# An antibody meets a DUF3515 protein

The target is a DUF3515 domain-containing protein from Ornithinimicrobiaceae: MRPRTGLLAAALGLVSLTACGEGAVRAVPFDASDSAVCLEVAARWPGTIGPYEARVTAVQSEGVAAWGEPPIVARCGKAPPGPTTDPCIDVGGVDWVATVLDDGGTMFTTYGRDPAIEVLVPESYDSHPLLLPPLDDAARVVPQTLGECSSPQG

The starting binder is an antibody Fv: VH: EVQLVQSGAEVKKPGESLKISCKGSGYNFTSYLLGWVRQMPGKGLEWMGDIWPLTSGTTYSEKFKVQVTISADKSISTAYLQWSSLKASDTAMYYCARWNLVGSPKKKYDRDYWGQGTLVTVSS VL: DIVMTQTPLSLSVTPGQPASISCRSSQSLPEDYDIRFFHWYLQKPGQSPQLLIYKVSNRASGVPDRFSGSGSGTDFTLKISRVEAEDVGVYYCSQRLGGILTFGQGTKVEIK

Modelled complex:
Amino acid sequence: MRPRTGLLAAALGLVSLTACGEGAVRAVPFDASDSAVCLEVAARWPGTIGPYEARVTAVQSEGVAAWGEPPIVARCGKAPPGPTTDPCIDVGGVDWVATVLDDGGTMFTTYGRDPAIEVLVPESYDSHPLLLPPLDDAARVVPQTLGECSSPQG
Amino acid sequence: EVQLVQSGAEVKKPGESLKISCKGSGYNFTSYLLGWVRQMPGKGLEWMGDIWPLTSGTTYSEKFKVQVTISADKSISTAYLQWSSLKASDTAMYYCARWNLVGSPKKKYDRDYWGQGTLVTVSS
Amino acid sequence: DIVMTQTPLSLSVTPGQPASISCRSSQSLPEDYDIRFFHWYLQKPGQSPQLLIYKVSNRASGVPDRFSGSGSGTDFTLKISRVEAEDVGVYYCSQRLGGILTFGQGTKVEIK
């Protein structure tokens, strides 16, 4: 009981941050999630995504954040995507590649920015792309130097 | 150029089924949300629901949730609005729209695109 | 769902005079949400609706600078500094929260 739970750590400490019955979100950071640029990204994680509140994560990395239940998970530090046939969308001036996952959720990865930010949206949420705009400021910390989506329709 | 072209006007009787269409062109159909909006004669706009064609995921207005089905066939870039049993109160103009949330400082446009509308008349 | 209430529902305006349309939401709209999803639309006679003002106060491409939007919380306003004949139509506010879009009832603007 130990080490981490500074909040309960002391082990003897008492209360975990999960007193409301929701567990801490388990998300594995990328190796670069604690890089200097991802710390700047993390300073701009939104407090909420729409009606969904921020959650405590089990991992000790500022480059990882989560909101809602089931959790929407953002991770800074992903290798930028190469050319792809997956859809590439402009949301609020940030280009994202959208990949449908086997479980029906959607993975969004920033395009043209190194490192990339990955956002995992569980299937159960409505209107997955509408969840991205609160992340615009965080995403724009990393300049878009590697190209834009090939078909930005206005 | 982005275009949304809707199917033609319909005259139906109560109890009949109907499926109207919205074909998108000039953009990647699977990349954007598409919504349906009702306008009853002389009345305002009512959002009915959205679909994201990439996943076929839908979100419905609570008012319309059990009254209509929204679907898409991404292989032909077409979205649909469908009734299993029309009522006279379904008489209205129906628009499809492609939503776009926010432009960026680097892009000049932040626009929605709307279809021309499909008039549905349901009369006994 | 959030209810958006517009006032007035109808305006008859002498050309060249100002007009003001109010839109009130049934609950406060979060600041980061307001900025992204609160819009005004114009539906001219016989036409599909068109985006007029997005994110509370930003004019869509091609919209004259006589149109302005403002507001926060529950209260939002569209102003037309000098109404012209081409401004005739029905104006709608709109918002999204949690993916659910709602429109106001519309305000019909006519020239008298």

The site includes a target strand at Cys88–Val91, the loop at Gly92 and Gly93, and a partly helical stretch from Asp126 to Asp136. Ala98, Val100, Thr106 and Phe108 add more strand surface, and the tail around Pro152 lies nearby.

Binder residues are marked HC (heavy chain) or LC (light chain) and numbered sequentially along each chain. All structures and binding effects here are computed, not measured. Each variant is built on the current lead and compared with it, and its mutations carry forward only if it takes over.

## The CDR3 loops

What happens to binding in the HC D110S variant? It likely stays about the same. Neither aspartate nor serine at this CDR-H3 position keeps a steady hold on the target. HC Val102 loses its contact with target Gly92, at no apparent cost.

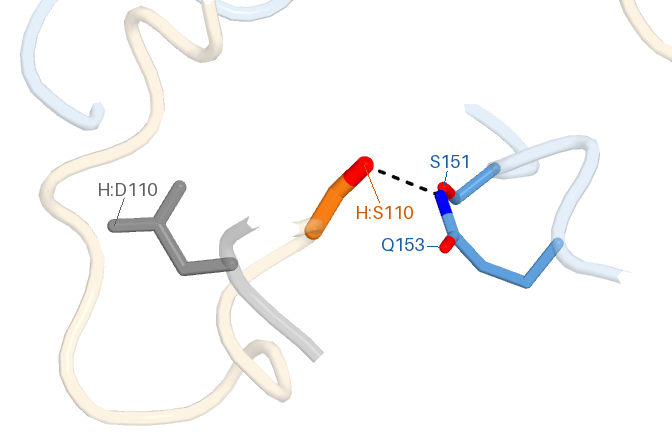
HC D110S near target Ser151 and Gln153, with the old binder overlaid on the new pose (old side chain gray, new orange, target blue). In every panel, a dashed line is a polar contact in that particular model; only those that persist from model to model count as bonds in the text.

Would LC G98D hurt the binder's grip? No, it is predicted to improve it, and this variant becomes the current lead. In CDR-L3, glycine grazes target Pro51, while aspartate grazes Gly50. Some contacts disappear elsewhere, including a hydrogen bond from LC Arg36 to the backbone of target Pro133, so the contacts do not explain the gain.

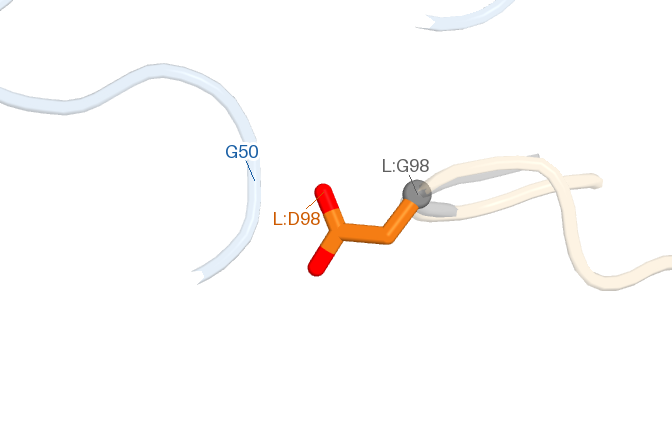
LC G98D beside target Gly50, with the old binder overlaid on the new pose.

## CDR-H2 and the surrounding loops

In which direction does HC L54F with LC I35D, R36Y and I100P push binding? Downward, in the prediction. In CDR-H2, HC Phe54 keeps leucine's contacts with target Pro87 and Val100 and adds Ala98 and Thr99. In CDR-L1, LC Tyr36 trades a salt bridge to target Asp136 for a hydrogen bond and packing, while the other mutated residues make no lasting contact. HC Trp52 also loses target His128, but no single mutation can be blamed.

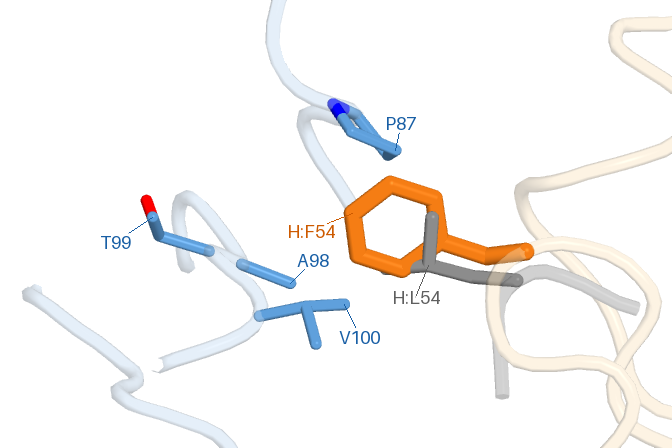
HC L54F with target Pro87, Ala98, Thr99 and Val100.

Does the variant with HC W52M and L101W bind less or more avidly than the current lead? Far less avidly, by prediction, and it cannot be reliably placed on the target. In the lead, HC Trp52 spreads across target Ala98, Thr106, Phe108, His128 and Pro129, while HC Leu101 in CDR-H3 rests on Leu130. Methionine may be unable to replace the broad ring, tryptophan may crowd leucine's spot, or both.

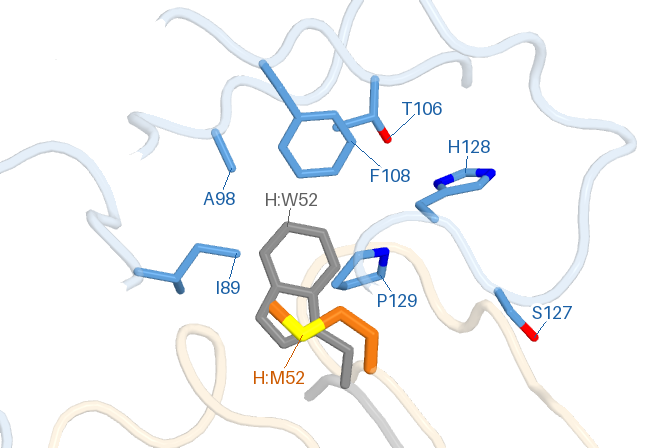
HC W52M among target Ala98, Thr106, Phe108, His128 and Pro129.

Is HC G26V with LC R96Y an upgrade or a downgrade? A predicted downgrade. The CDR-H1 mutation removes a faint contact with the target's tail, while in CDR-L3 tyrosine lies against target Leu130 as arginine does. New salt bridges to target Asp90 and Glu148 appear elsewhere, yet HC Trp52 again loses His128. These mixed changes offer no clear cause.

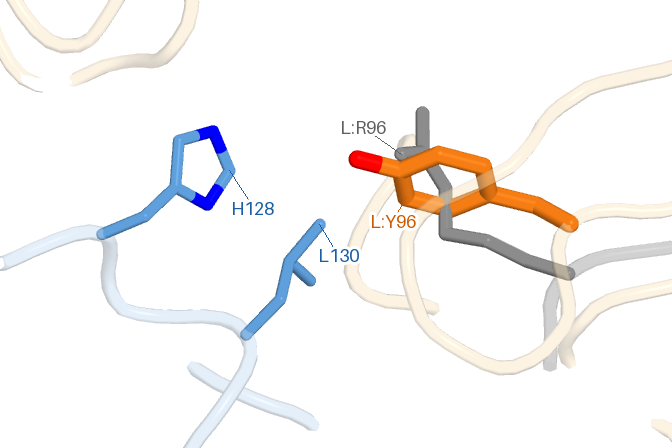
LC R96Y beside target His128 and Leu130.

How does binding shift, if at all, with HC I51S and G103S? It is expected to shift downward. In CDR-H3, HC Ser103 hydrogen-bonds to the backbone of target Gly92, which glycine only brushes. HC position 51 has no stable target contact either way. Losing its isoleucine might loosen CDR-H2 from within, but the contacts leave the decline unexplained.

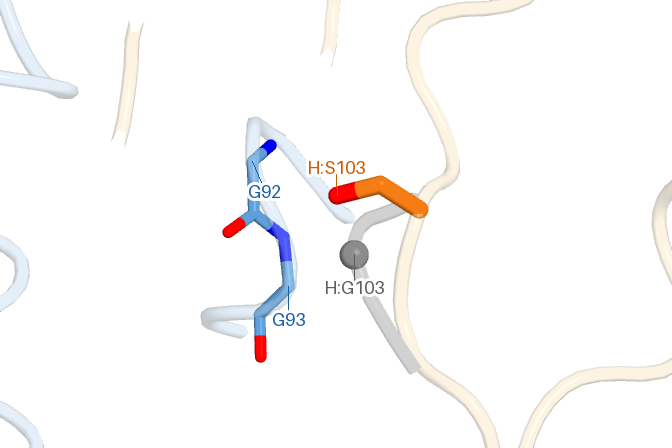
HC G103S beside target Gly92 and Gly93.

## Around target Asp90 and Pro133

What happens to binding with HC D50Q, V102A, K107N and Y109M? It likely drops sharply, and the binder shifts on the target. In CDR-H3, HC Asn107 gives up lysine's salt bridges to target Asp90 and Asp95, and HC position 102 moves from Asp90 to Pro133. HC Met109 only skims Asp90, while HC Gln50 in CDR-H2 gains a hydrogen bond to target Ser127. Losing hold of the acidic patch is a plausible cause.

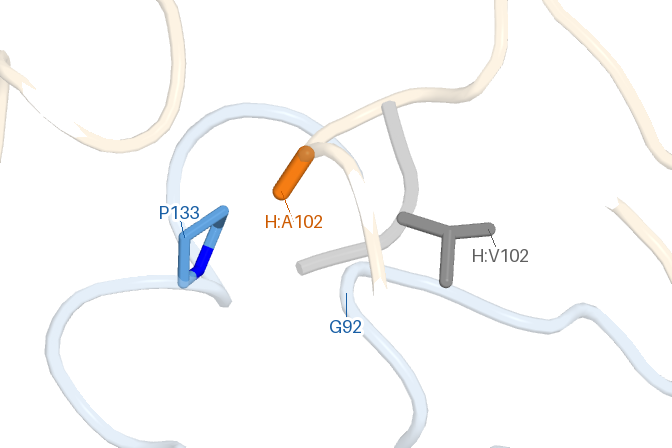
HC V102A with target Gly92 and Pro133, with the old binder overlaid on the new pose.

Would HC T58V with LC Y33A hurt the grip? No, predicted binding holds roughly steady. HC position 58 in CDR-H2 stays at the fringe, near target Asp126. In CDR-L1, alanine loses tyrosine's packing against target Pro133 and Pro134, which suggests that this contact is dispensable here.

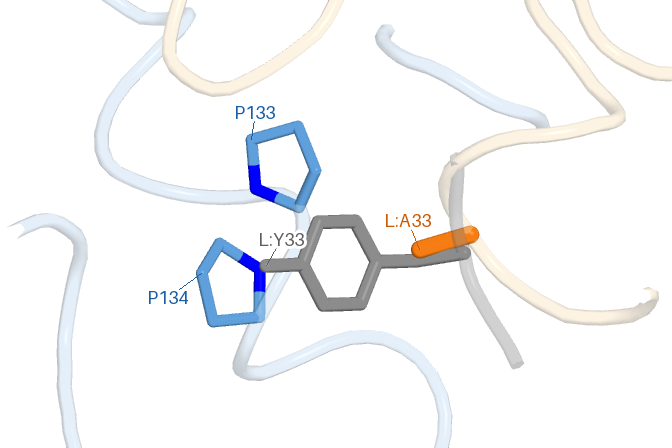
LC Y33A beside target Pro133 and Pro134.

Which way do HC L33S, G57M, V102K and Y109V push binding? Steeply downward in the prediction, with no dependable arrangement of the complex. In the lead, HC Leu33 in CDR-H1 covers target His128, Pro129 and Leu130, and HC Val102 meets Asp90, while HC Gly57 and Tyr109 make only glancing contacts. A small polar serine probably covers leucine's patch poorly, though any of these mutations could contribute.

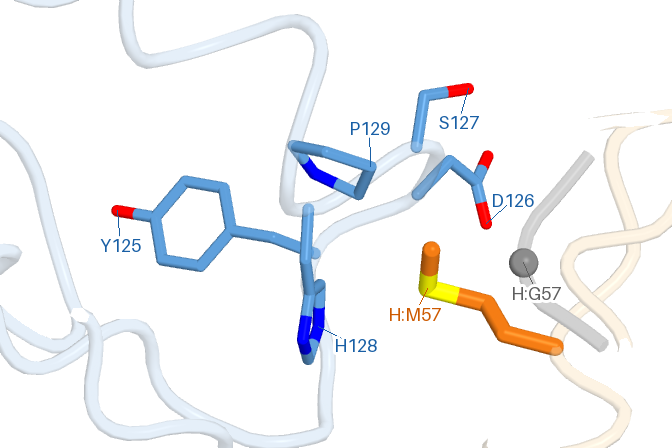
HC G57M near the target stretch from Tyr125 to Pro129.

Does HC V102G and K107R combined with LC L29F and R36L bind less or more avidly? More avidly, by prediction, making this the current lead. HC Gly102 gives up valine's packing against target Asp90 and sits lightly by Gly92 and Gly93. HC Arg107 keeps the salt bridge to Asp95 but not to Asp90, and HC Leu101 gains target Pro129.

In CDR-L1, LC Leu36 drops the salt bridge to target Asp136, and LC position 29 stays out of steady contact. A better fit of CDR-H3 may outweigh the lost charge pairs, which often contribute little when exposed to water.

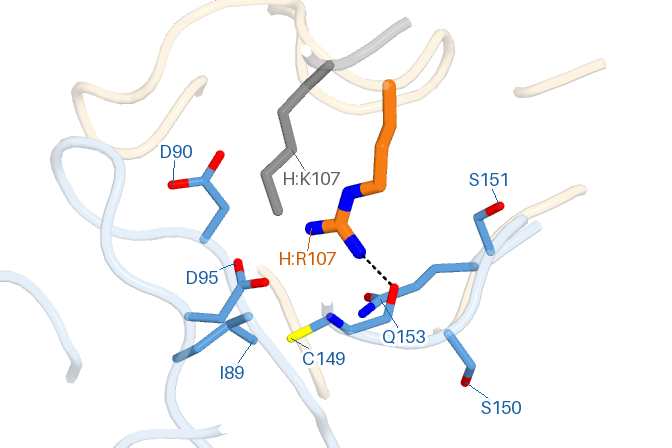
HC K107R with target Asp90, Asp95 and nearby tail residues.

## CDR-H3 and the target's Gly92 loop

Is HC L101K an upgrade or a downgrade? A large predicted downgrade, leaving no trustworthy placement of the binder. Leucine nestles against target Val91 and Pro129 while its backbone hydrogen-bonds to that of Gly92. Lysine would bring a charge into this nonpolar spot, where shedding water is probably costly. Because the mutation comes alone, the loss can be traced to this position.

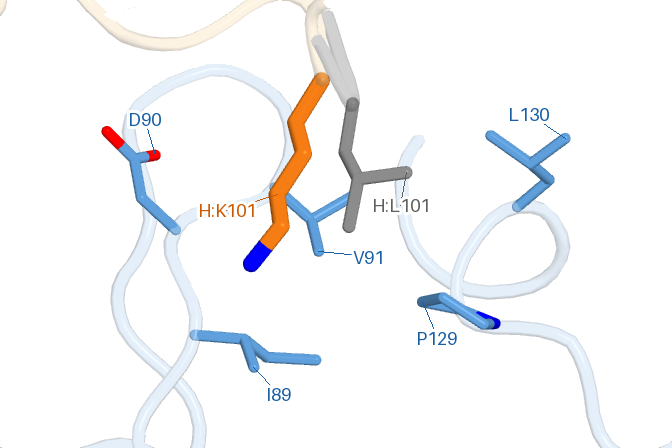
HC L101K among target Ile89, Asp90, Val91, Pro129 and Leu130.

How does binding shift with HC N28F and LC G99L? It shows no clear predicted shift. Both positions go from glancing contact to real packing: HC Phe28 in CDR-H1 against target Pro152 and Gln153, and LC Leu99 in CDR-L3 against His128 and Leu130. Meanwhile HC Trp52 loses His128 and HC Leu101 trades Pro129 for Leu130, so gains and losses may cancel.

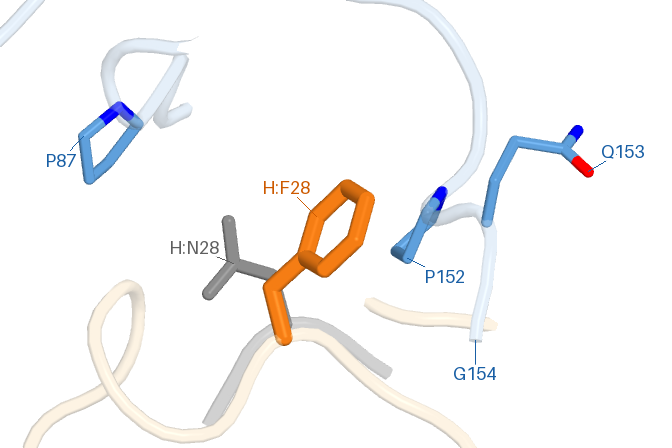
HC N28F near target Pro87, Pro152, Gln153 and Gly154.

What happens to binding with HC G102S and LC I35K? It likely goes up, and this variant becomes the current lead. Where glycine only grazes the target, HC Ser102 hydrogen-bonds to Asp90 and pairs its backbone with those of Gly92 and Gly93. HC Leu101 also picks up target Leu130. LC position 35 in CDR-L1 has no steady contact before or after, so serine is the likelier contributor, though it is not tested alone.

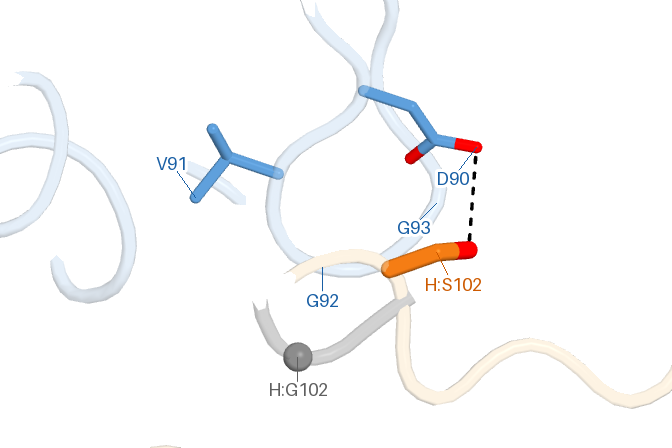
HC G102S along target Asp90, Val91, Gly92 and Gly93.

Would HC N28T and S102G with LC L36Y and D98Y hurt the grip? Yes, it is predicted to weaken greatly. HC Gly102 keeps the backbone bond to target Gly92 but loses the bonds to Asp90 and Gly93. LC Tyr36 retains leucine's contact with target Pro133 but not Gly92, LC Tyr98 settles against Pro51, and HC Thr28 drifts from the tail. A looser hold around Gly92 may matter, as may removing the previously favorable LC Asp98.

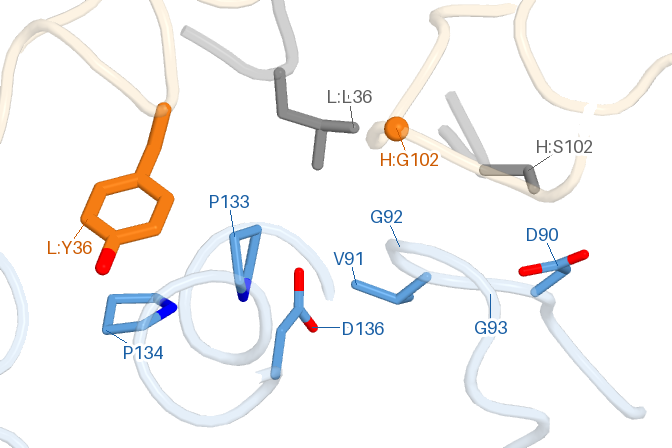
HC S102G and LC L36Y with target Asp90 through Gly93, Pro133, Pro134 and Asp136.

## Aromatic and nonpolar contacts across the site

In which direction do HC Y27F, W52L and R98H with LC F37I push binding? Far downward, by prediction, and no convincing complex emerges. In the lead, HC Trp52 spans the surface from target Phe108 to Pro129, and LC Phe37 in CDR-L1 lies against Leu130 and Pro133. HC Tyr27 rests on target Pro152, which HC Arg98 just reaches. Replacing the tryptophan and phenylalanine rings with smaller branched side chains probably leaves gaps.

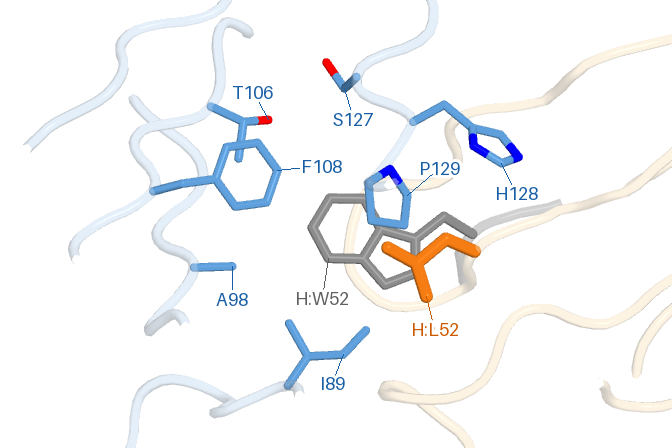
HC W52L among target Ala98, Thr106, Phe108, His128 and Pro129.

Does the variant with HC S31F, L54W and L101N plus LC L36M bind less or more avidly? It is expected to bind far less avidly. HC Asn101 keeps the backbone bond to target Gly92 but loses leucine's packing against Val91 and Leu130. In CDR-H1, HC Phe31 trades a hydrogen bond to the backbone of target Cys88 for contact with Pro87. HC Trp54 loses target Ala98 and Val100, and LC Met36 loses Pro133, so the damage may be spread widely.

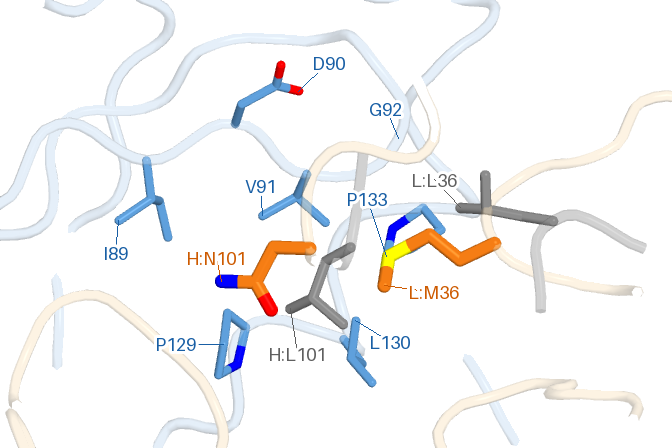
HC L101N and LC L36M with target Val91, Gly92, Pro129, Leu130 and Pro133.

Is HC W52L with LC Y33V an upgrade or a downgrade? A major predicted downgrade. Of tryptophan's broad footprint, HC Leu52 retains only target Pro129. LC Val33 keeps target Pro133 and loses Pro134. Since an earlier lead tolerates alanine at LC position 33, the missing tryptophan is the more probable cause.

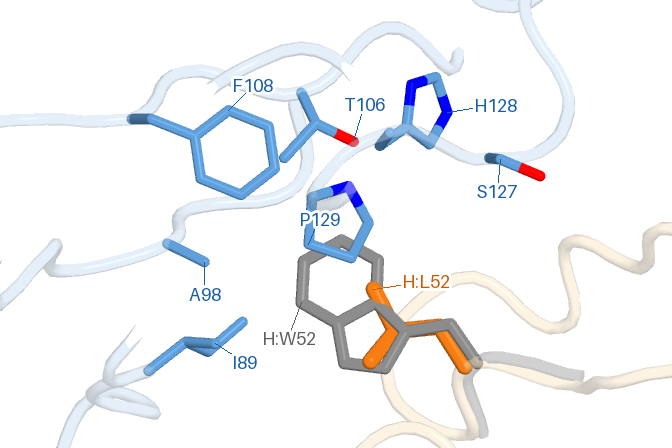
HC W52L facing target Ala98, Thr106, Phe108 and Ser127 through Pro129.

## The whole interface

The best design carries HC V102S and K107R with LC L29F, I35K, R36L and G98D. It is predicted to bind far better than the starting antibody, and its interface is modelled with confidence.

Its sequence is: VH: EVQLVQSGAEVKKPGESLKISCKGSGYNFTSYLLGWVRQMPGKGLEWMGDIWPLTSGTTYSEKFKVQVTISADKSISTAYLQWSSLKASDTAMYYCARWNLSGSPKRKYDRDYWGQGTLVTVSS VL: DIVMTQTPLSLSVTPGQPASISCRSSQSFPEDYDKLFFHWYLQKPGQSPQLLIYKVSNRASGVPDRFSGSGSGTDFTLKISRVEAEDVGVYYCSQRLDGILTFGQGTKVEIK

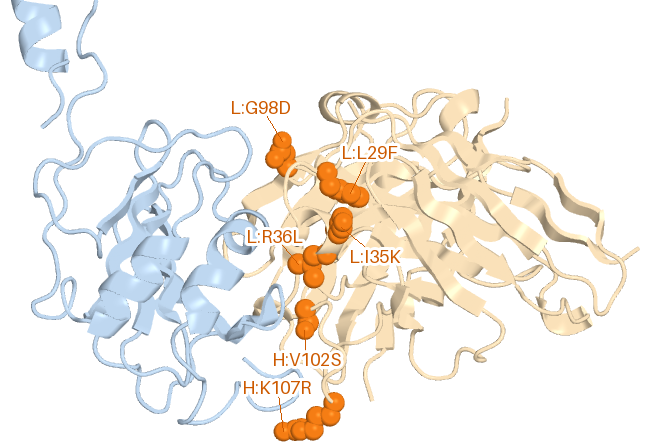
The final complex, with the target pale blue, the binder pale orange and side chains that differ from the start as orange spheres.

The predictions favor a nonpolar center: a broad tryptophan at HC 52 over target Phe108, His128 and Pro129, and leucine at HC 101 against Val91 and Leu130. HC Leu33, HC Leu54 and LC Phe37 extend that packing, although the evidence for them comes from combined mutations.

Beside this center, they favor a small hydrogen-bonding serine at HC 102 along target Asp90, Gly92 and Gly93. A positive side chain at HC 107 appears to suit the nearby acidic residues, and in the final design arginine pairs with target Glu148. Leucine at LC 36 fits against target Gly92 and Pro133, while aspartate at LC 98 helps for reasons the contacts do not reveal.

The predictions argue against shrinking HC Trp52 or placing a charged, polar or much bulkier residue at HC 101. Variants with aromatics at HC 54 or LC 36 also fare worse, and extra contacts at the rim do not by themselves promise better predicted binding.